# Fitting an antibody to the loops of a DUF6883 protein

An aspartate sat on a strand of a bacterial DUF6883 domain-containing protein, offering a negative charge within a site made mostly of loops. The binder facing it was an antibody Fv, a pair of heavy-chain and light-chain variable domains.

Target sequence: MKLPNAESAFVDINKLRSYSLNANHPRGKHKARLFSSILGFNAANAEELKTILLAAAQQYDATLKLPSEYGDRYVIDFPITRLQNSAIIRSSWIIRLTENFPRLTSCYIIRR

Starting design: VH: QVQLQESGPGLVKPSQTLSLTCSFSGFSLTTKKYVLGWIRQPSGKGLEWLAYINDEGVLLYNPSLKSRLTISKDTSKNQVSLKITSVTAADTAVYFCARATKRIFHYWGQGTLVTVSS VL: DIQMTQSTSSLSASVGDRVTITCRASQRIGGRLAWYQQKPGKAVKLLIYYASSLASGVPSRFSGSGSGTDYTLTISSLQQEDFATYFCQQLLYIPLTFGQGTKLEIK

Folding the sequences together gives this model.
Amino acid sequence: MKLPNAESAFVDINKLRSYSLNANHPRGKHKARLFSSILGFNAANAEELKTILLAAAQQYDATLKLPSEYGDRYVIDFPITRLQNSAIIRSSWIIRLTENFPRLTSCYIIRR
Amino acid sequence: QVQLQESGPGLVKPSQTLSLTCSFSGFSLTTKKYVLGWIRQPSGKGLEWLAYINDEGVLLYNPSLKSRLTISKDTSKNQVSLKITSVTAADTAVYFCARATKRIFHYWGQGTLVTVSS
Amino acid sequence: DIQMTQSTSSLSASVGDRVTITCRASQRIGGRLAWYQQKPGKAVKLLIYYASSLASGVPSRFSGSGSGTDYTLTISSLQQEDFATYFCQQLLYIPLTFGQGTKLEIK
């Protein structure tokens, strides 16, 4: 199924820089290092990754997860090729019960 | 026991503002998972969701009606109110108040009929 | 907006019959569907949520099924008190939308 209201999806660029692309984050550092080493993404080019995530949200199928207390959660796995490397990115999204648009909650590289 | 009761004017003239009140008991809106909503049913027709509100004042409106709707609360009186501006005959319906969790309406009032007529 | 279609507006049945009421969403809703019972002059009752979960206090003769866009409510042995109008509701998209209703009448 497609992510609902994907055209209105929101990516907090500061959270993308400070967590998903932060090689010094206590919990996210290994994921950030894979983004850098495989695809060349880091805090300096985070806007490019945000653009890719927003495009993927409209293009690829989403898997609806079990209900959470705060909203409906979705996962979108999508392929990317960059710097002559291929990877699958897993992006996680939430539509909060009090809102009507998806918010990125996390993203990381999964290897096939 | 959870109870919800709608009250309204019964008859409203076209172009006026329709005001509705939902009085509730048996729960507190300050319980963060509860939401109160308004749903209407024109005669012989299906149900139409209008708006909902929670204890934090977060509001969602049906987008097709958003410019005419105002939902508000008075927590001290255990009441939620709905106003619909510039009414027409299309706003004639039975209006329901209902309590929701996760967009599922578990408890409903009996409804109150509002007729828009000259 | 997501259109919820109950293709049958009225259905005649007898006490003891097995009755199936259908609901179709205009796009996939991931099992995020509720069923309600409405009787004249009475508060609407929740019967089923998340397509198949029975609400508290609802008799076990009621069941729900379906996935994707196609959902059903089944009453396994119809009782006198089950003659009512039944609505589906999708709960995934804003605005929340309901089916037009299926009226279950005595044959």
């Amino acid at each position: 199924m497609k992510l609902p209201n994907a055209e209105s999806a929101f990516v907090d660029i500061n959270k993308l820089r400070s967590y998903s692309l932060n090689a010094n984050h206590p919990r996210g550092k290994h994921k950030a290092r894979l983004f850098s080493s495989i695809l060349g993404f880091n805090a300096a080019n985070a806007e490019e990754l945000k653009t890719i995530l927003l495009a993927a949200a409209q293009q690829y199928d989403a898997t609806l997860k079990l209900p959470s207390e705060y909203g409906d959660r979705y996962v979108i796995d999508f392929p990317i090729t960059r710097l002559q490397n291929s990877a699958i990115i897993r992006s996680s999204w939430i539509i909060r019960l009090t809102e009507n648009f998806p918010r990125l909650t996390s993203c990381y590289i999964i290897r096939r | 026991q959870v109870q919800l009761q709608e009250s309204g004017p019964g008859l409203v003239k076209p172009s006026q503002t329709l005001s509705l009140t939902c009085s509730f008991s048996g729960f507190s809106l300050t319980t963060k998972k509860y939401v109160l909503g308004w749903i209407r049913q024109p005669s012989g027709k299906g149900l139409e969701w209008l708006a909902y509100i929670n204890d934090e004042g977060v509001l969602l409106y049906n987008p097709s009606l958003k410019s005419r709707l105002t939902i508000s609360k008075d927590t001290s009186k255990n009441q939620v109110s709905l106003k619909i501006t510039s009414v027409t005959a299309a706003d004639t319906a039975v209006y329901f108040c209902a309590r929701a969790t996760k967009r599922i309406f578990h408890y409903w009032g009996q409804g109150t009929l509002v007729t828009v007529s000259s | 907006d997501i259109q919820m279609t109950q293709s049958t507006s009225s259905l005649s049945a007898s006490v003891g019959d097995r009755v199936t009421i259908t609901c179709r969403a205009s796009q996939r809703i991931g099992g995020r569907l509720a069923w309600y019972q409405q009787k004249p002059g009475k508060a609407v009752k929740l019967l089923i949520y998340y397509a198949s979960s029975l609400a508290s206090g609802v008799p076990s003769r009621f069941s729900g099924s379906g996935s994707g866009t196609d959902y059903t409510l089944t009453i396994s042995s119809l009782q006198q008190e089950d003659f009512a109008t039944y609505f589906c509701q999708q709960l995934l998209y804003i605005p929340l939308t309901f089916g037009q209703g299926t009226k279950l009448e005595i044959k």

All structures and outcomes here were computed from predicted interfaces, not measured. Each trial was compared with the incumbent, the best design up to that point. Numbering runs sequentially along each chain rather than following an antibody scheme.

## 1. Heavy-chain K33Y

With heavy-chain K33Y, predicted binding was weaker. Lys33, in CDR-H1, had no steady contact with the target. Tyrosine offered a broad ring for packing, but the variant could not be placed reliably, so contacts did not explain the loss.

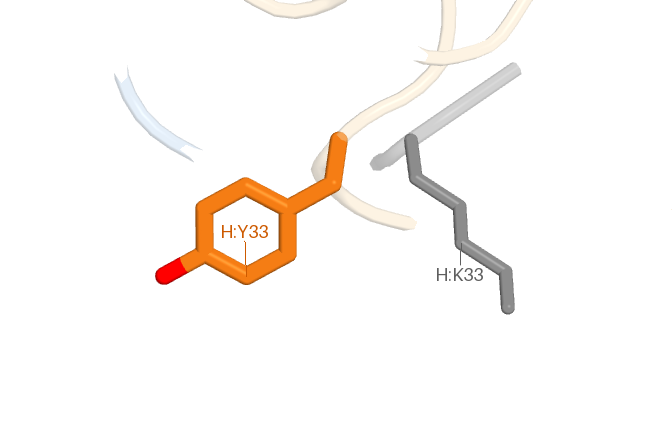
Heavy-chain K33Y, old side chain gray and new orange, with no target residue (blue in close-ups) near enough to draw. Throughout, dashed lines are the polar contacts of just the one model drawn; some don't hold up in repeat predictions, and the text doesn't count them.

## 2. Heavy-chain Y52V and light-chain R32V

Heavy-chain Y52V with light-chain R32V was predicted to bind far more weakly. Tyr52, in CDR-H2, had hydrogen-bonded to the backbone of target Leu97. Arg32, in CDR-L1, had lain against target Leu64 and Pro67, bonded to the Lys65 backbone and formed a salt bridge with Asp72, the strand aspartate. Valine's side chain can make none of those polar links, a plausible reason why no dependable pose emerged.

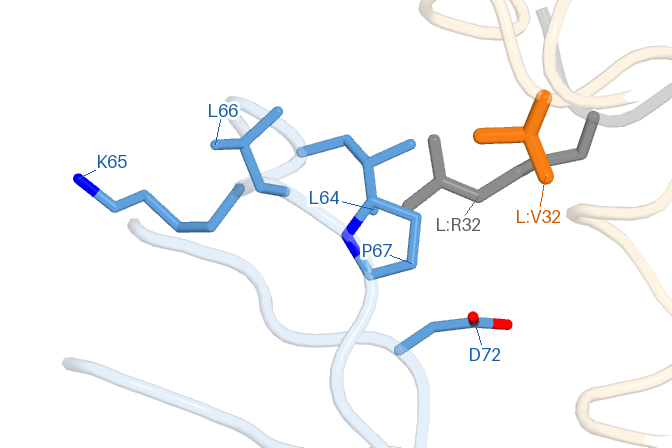
Light-chain R32V beside target Leu64, Lys65, Pro67 and Asp72.

## 3. Heavy-chain R103E and light-chain R28V

Combining heavy-chain R103E and light-chain R28V gave a poorer predicted binder. Arg103, in CDR-H3, had touched target Leu97 and hydrogen-bonded to the backbones of Leu97 and Glu99, while Arg28 in CDR-L1 had met target Met1. The new pose was uncertain. Glutamate may have been unwelcome near the target's acidic residues, though neither substitution was tested alone.

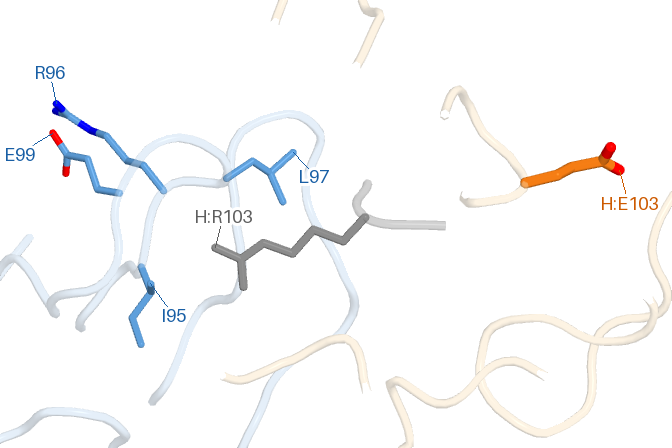
Heavy-chain R103E, laid onto the incumbent's pose, near target Leu97 and Glu99.

## 4. Heavy-chain K102N/R103K

Heavy-chain K102N/R103K was inferior by the score. Lys102 had rested against target Glu69, and asparagine removed both its reach and its positive charge. Lysine at 103 kept arginine's charge with fewer hydrogen-bond donors. Without a trustworthy pose, the effects of these CDR-H3 substitutions could not be traced, and the starting design remained the incumbent.

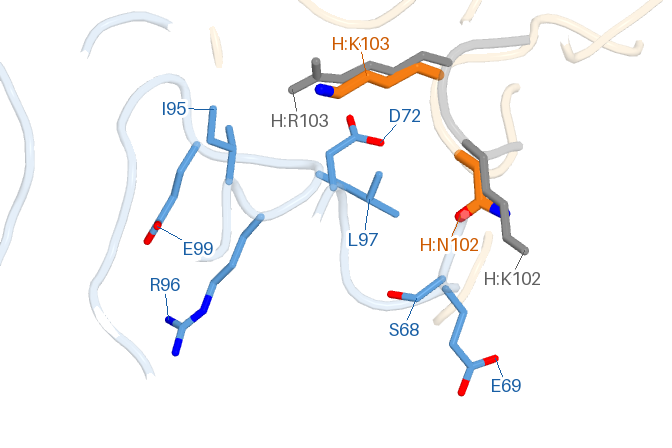
Heavy-chain K102N/R103K with target Glu69, Asp72, Leu97 and Glu99.

## 5. Heavy-chain K33Y/L59T

Heavy-chain K33Y/L59T was predicted to bind more tightly and became the incumbent. Neither original residue had held a steady contact. Now Tyr33 lay against target Glu69 and Tyr70, while Thr59 in CDR-H2 grazed target Thr98. Heavy-chain Val35 and Tyr52 also gained packing against target Leu97, and Tyr52 against Thr98.

Since K33Y alone had lost ground, Thr59 made the difference in that background. It may have helped the heavy-chain loops settle, as its own contact was minimal.

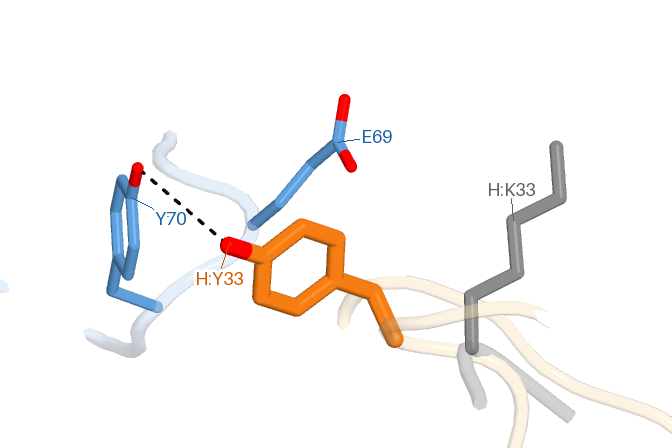
Heavy-chain K33Y beside target Glu69 and Tyr70.

## 6. Light-chain Y50M/Y93F

Light-chain Y50M/Y93F weakened predicted binding. Met50 in CDR-L2 still met target Pro67, and Phe93 in CDR-L3 still met target Pro4, so the contacts offered no clear cause. Aromatic rings stack well on proline, and losing one at position 50 may have mattered, as may the loss of either hydroxyl.

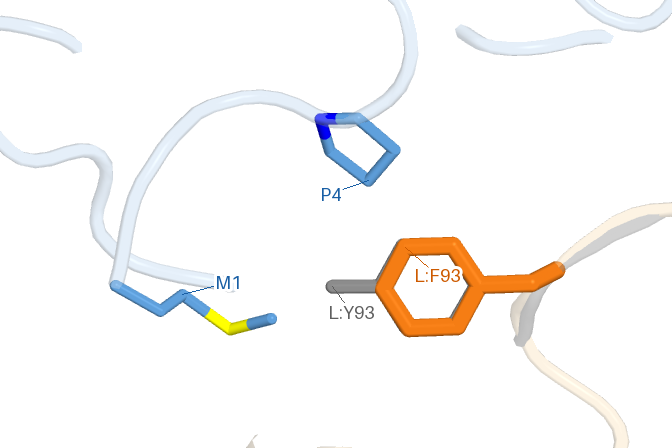
Light-chain Y93F near target Met1 and Pro4.

## 7. Heavy-chain N54Q/V58I

The heavy-chain N54Q/V58I variant was a poorer predicted binder. Both CDR-H2 positions touched target Thr98 before and after, each side chain growing by one carbon. Elsewhere, heavy-chain Val35 lost its packing against target Leu97, as did Tyr52 against Leu97 and Thr98. The added bulk may have propped the surfaces apart.

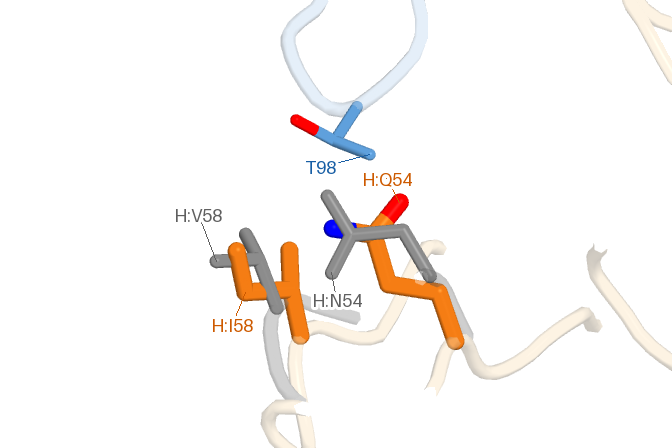
Heavy-chain N54Q/V58I with target Thr98.

## 8. Heavy-chain Y33M/R103P

Predicted binding was far weaker after heavy-chain Y33M/R103P. In the incumbent, Tyr33 covered target Glu69 and Tyr70, while Arg103 now formed a salt bridge with target Asp72 and bonded to the backbones of Arg96, Leu97 and Glu99. Proline has neither charge nor hydrogen-bond donor, and might also have distorted CDR-H3. No reliable pose was found, and methionine's share of the loss was unknown.

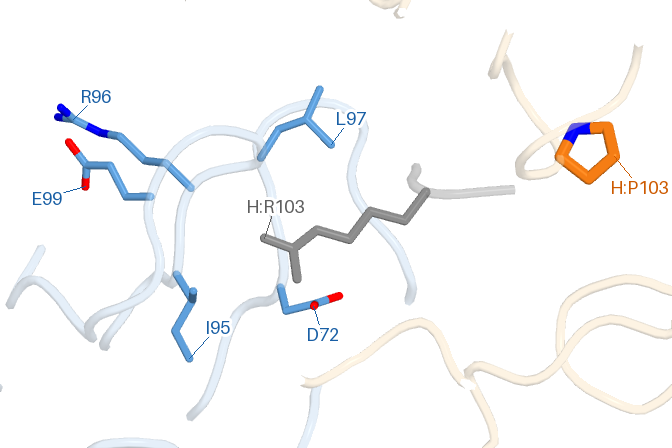
Heavy-chain R103P, overlaid on the incumbent's pose, near target Asp72, Arg96, Leu97 and Glu99.

## 9. Heavy-chain T30S and light-chain L96N

Heavy-chain T30S plus light-chain L96N was far inferior by the score. Neither Thr30 in CDR-H1 nor Leu96 in CDR-L3 had touched the target consistently, and the variant's placement was unresolved, leaving no explanation in the contacts. The end of CDR-L3 often lies against the heavy chain, so a polar asparagine might have disturbed the antibody's own packing.

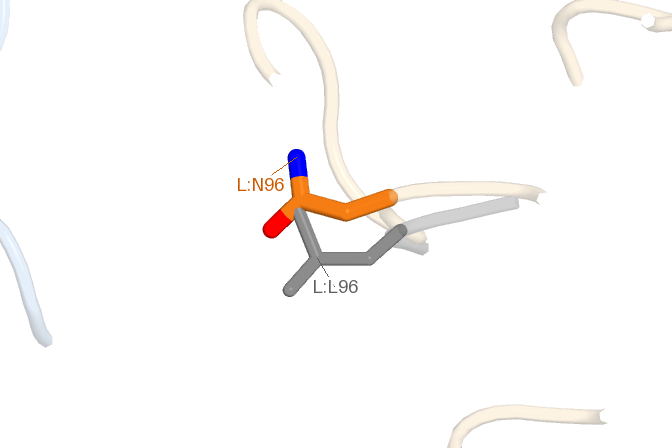
Light-chain L96N, laid onto the incumbent's pose, with no target residue close enough to show.

## 10. Heavy-chain R103F and light-chain L92I

Pairing heavy-chain R103F with light-chain L92I produced a much poorer predicted binder. Both original residues had met target Asp72: Arg103 through its charge, and Leu92 in CDR-L3 through packing that extended to target Leu64. Phenylalanine could supply no salt bridge, and isoleucine branches closer to the backbone than leucine. Either may have contributed, but the complex was too uncertain to tell.

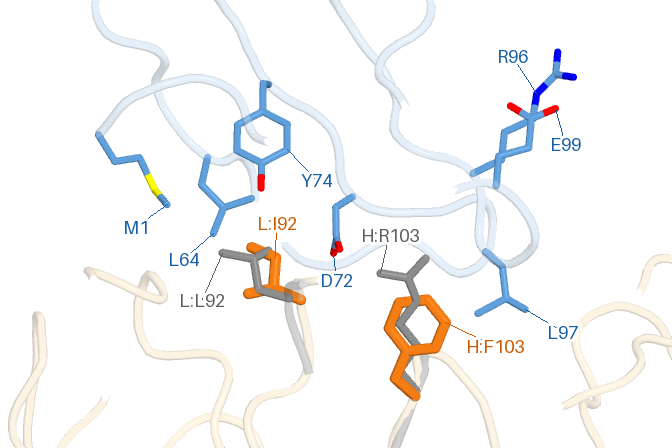
Heavy-chain R103F and light-chain L92I, overlaid on the incumbent's pose, near target Leu64, Asp72 and Leu97.

## 11. Heavy-chain V58S

Heavy-chain V58S strengthened predicted binding and was carried forward. Serine sat against target Thr98 just as valine had, so no new contact accounted for the gain. A small polar residue may have suited the threonine better, which would fit the loss seen when isoleucine occupied this position in trial 7.

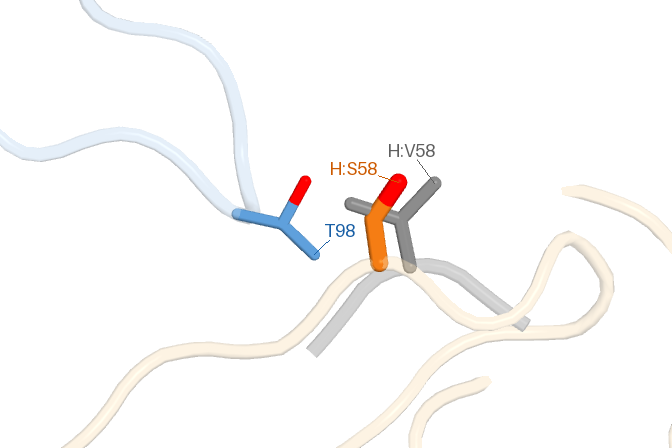
Heavy-chain V58S beside target Thr98.

## 12. Heavy-chain Y33R/K102M

Heavy-chain Y33R/K102M was predicted to bind more weakly. Arg33 kept the contacts with target Glu69 and Tyr70 and added a hydrogen bond to Tyr70. Met102 retained lysine's contacts with target Ser68 and Glu69 and also reached Pro67. These additions perhaps failed to repay the loss of the ring at 33 or the charge at 102.

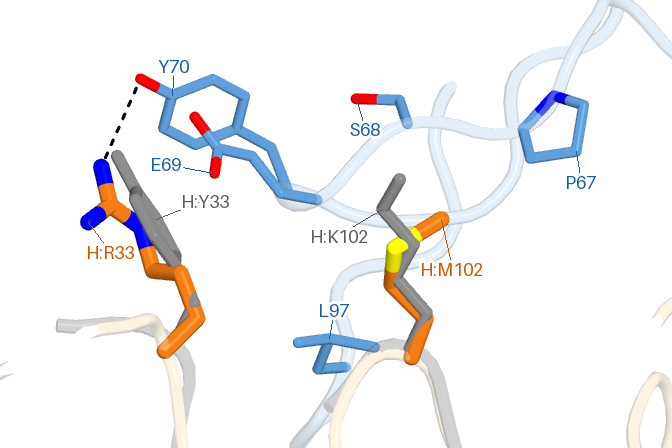
Heavy-chain Y33R/K102M with target Pro67, Ser68, Glu69 and Tyr70.

## 13. Heavy-chain Y33I

On its own, heavy-chain Y33I was inferior by the score. Isoleucine still touched target Glu69 but no longer reached Tyr70. This suggested that, in the incumbent, tyrosine's long, flat side chain spanned the target loop better than a compact, branched one.

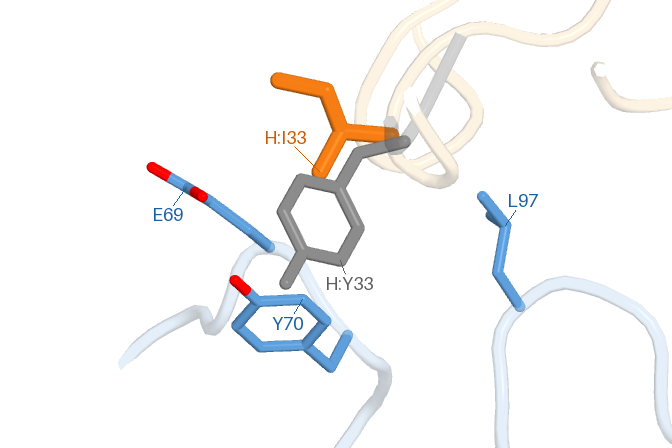
Heavy-chain Y33I near target Glu69, Tyr70 and Leu97.

## 14. Heavy-chain Y52P

Heavy-chain Y52P left predicted binding far weaker. Tyr52 had bonded to the backbone of target Leu97 and pressed against Leu97 and Thr98, whereas proline only brushed Thr98. Heavy-chain Arg103 also lost its bonds to the target's Leu97 and Glu99 backbones. Heavy-chain Ser58 traded packing for a hydrogen bond to Thr98, and Leu60 reached target Asn100, but these apparently could not compensate.

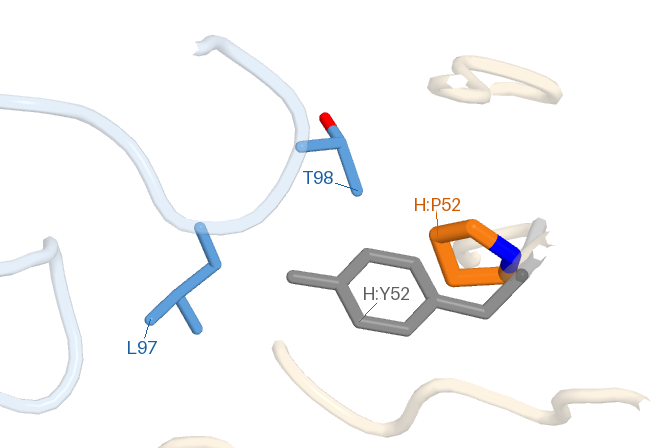
Heavy-chain Y52P beside target Leu97 and Thr98.

## 15. Heavy-chain N54S/R103K

Heavy-chain N54S/R103K made a better predicted binder and replaced the incumbent. Ser54 only skimmed target Thr98, where asparagine had packed against it. Lys103 gave up arginine's backbone hydrogen bonds but kept the salt bridge with target Asp72 and the contact with Leu97.

Charge and reach therefore seemed more important than those bonds, and serine may have eased crowding. Neither substitution could take sole credit, especially as R103K had been part of a losing pair in trial 4.

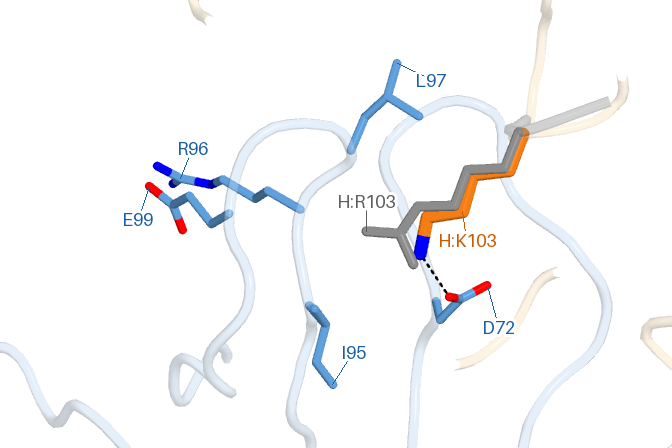
Heavy-chain R103K with target Asp72, Arg96, Leu97 and Glu99.

## 16. Light-chain Y50E

The light-chain Y50E variant was predicted to bind much more weakly. Tyr50 had rested on target Pro67, and with glutamate there the antibody had no convincing placement. The substitution probably cost a good packing surface while bringing negative charge toward an already acidic site.

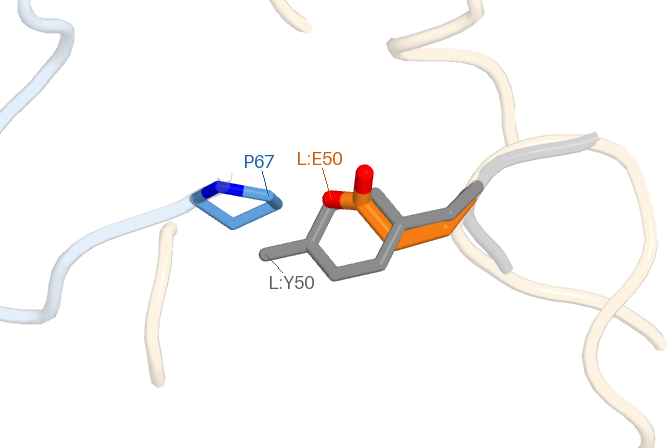
Light-chain Y50E, laid onto the incumbent's pose, beside target Pro67.

## 17. Heavy-chain T59V and light-chain R32F

With heavy-chain T59V and light-chain R32F, predicted binding was weaker. Phe32 preserved the packing against target Leu64 and Pro67 but lost the Lys65 backbone bond and the Asp72 salt bridge. Val59, like threonine, scarcely reached target Thr98, and heavy-chain Leu60 lost contact with target Glu99. The missing polar links were a plausible cause, though not an isolated one.

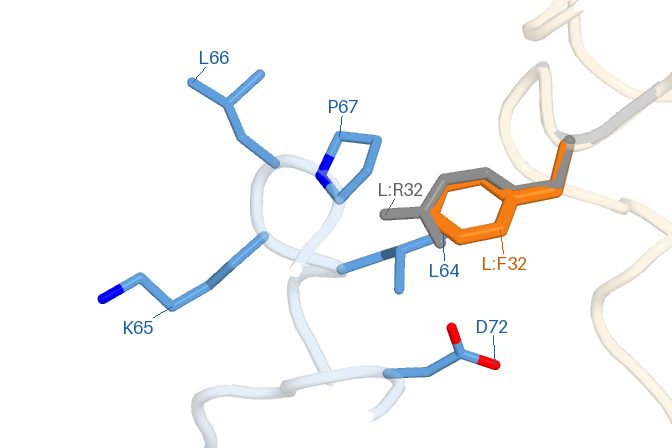
Light-chain R32F near target Leu64, Lys65, Pro67 and Asp72.

## The final design and what the target wants

The best design came from trial 15. It carried heavy-chain K33Y/N54S/V58S/L59T/R103K with an unchanged light chain, had a confidently modelled interface and was predicted to bind far more tightly than the start.

Final design: VH: QVQLQESGPGLVKPSQTLSLTCSFSGFSLTTKYYVLGWIRQPSGKGLEWLAYISDEGSTLYNPSLKSRLTISKDTSKNQVSLKITSVTAADTAVYFCARATKKIFHYWGQGTLVTVSS VL: DIQMTQSTSSLSASVGDRVTITCRASQRIGGRLAWYQQKPGKAVKLLIYYASSLASGVPSRFSGSGSGTDYTLTISSLQQEDFATYFCQQLLYIPLTFGQGTKLEIK

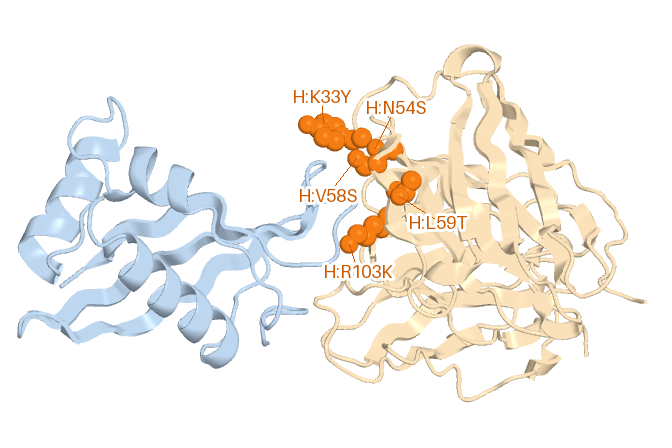
The final complex, with the target pale blue, the binder pale orange and side chains that differ from the start as orange spheres.

The predictions favored two long, positive side chains at target Asp72: light-chain Arg32 and heavy-chain Lys103. Around them, they favored tyrosines against the target's loops, with light-chain Tyr50 on Pro67, heavy-chain Tyr52 on Leu97 and Thr98, and heavy-chain Tyr33 on Glu69 and Tyr70. That last tyrosine brought a gain only when introduced with heavy-chain Thr59. Beside target Thr98, small polar residues fared best, most clearly heavy-chain Ser58 and possibly Ser54. Heavy-chain Lys102 and light-chain Leu92, Tyr93 and Leu96 also looked worth keeping, although each was changed only in a pair.

The computed losses argued against acidic residues at light-chain 50 or heavy-chain 103, uncharged replacements for either partner of Asp72, extra bulk at heavy-chain 54 and 58, and removing the ring at heavy-chain 52.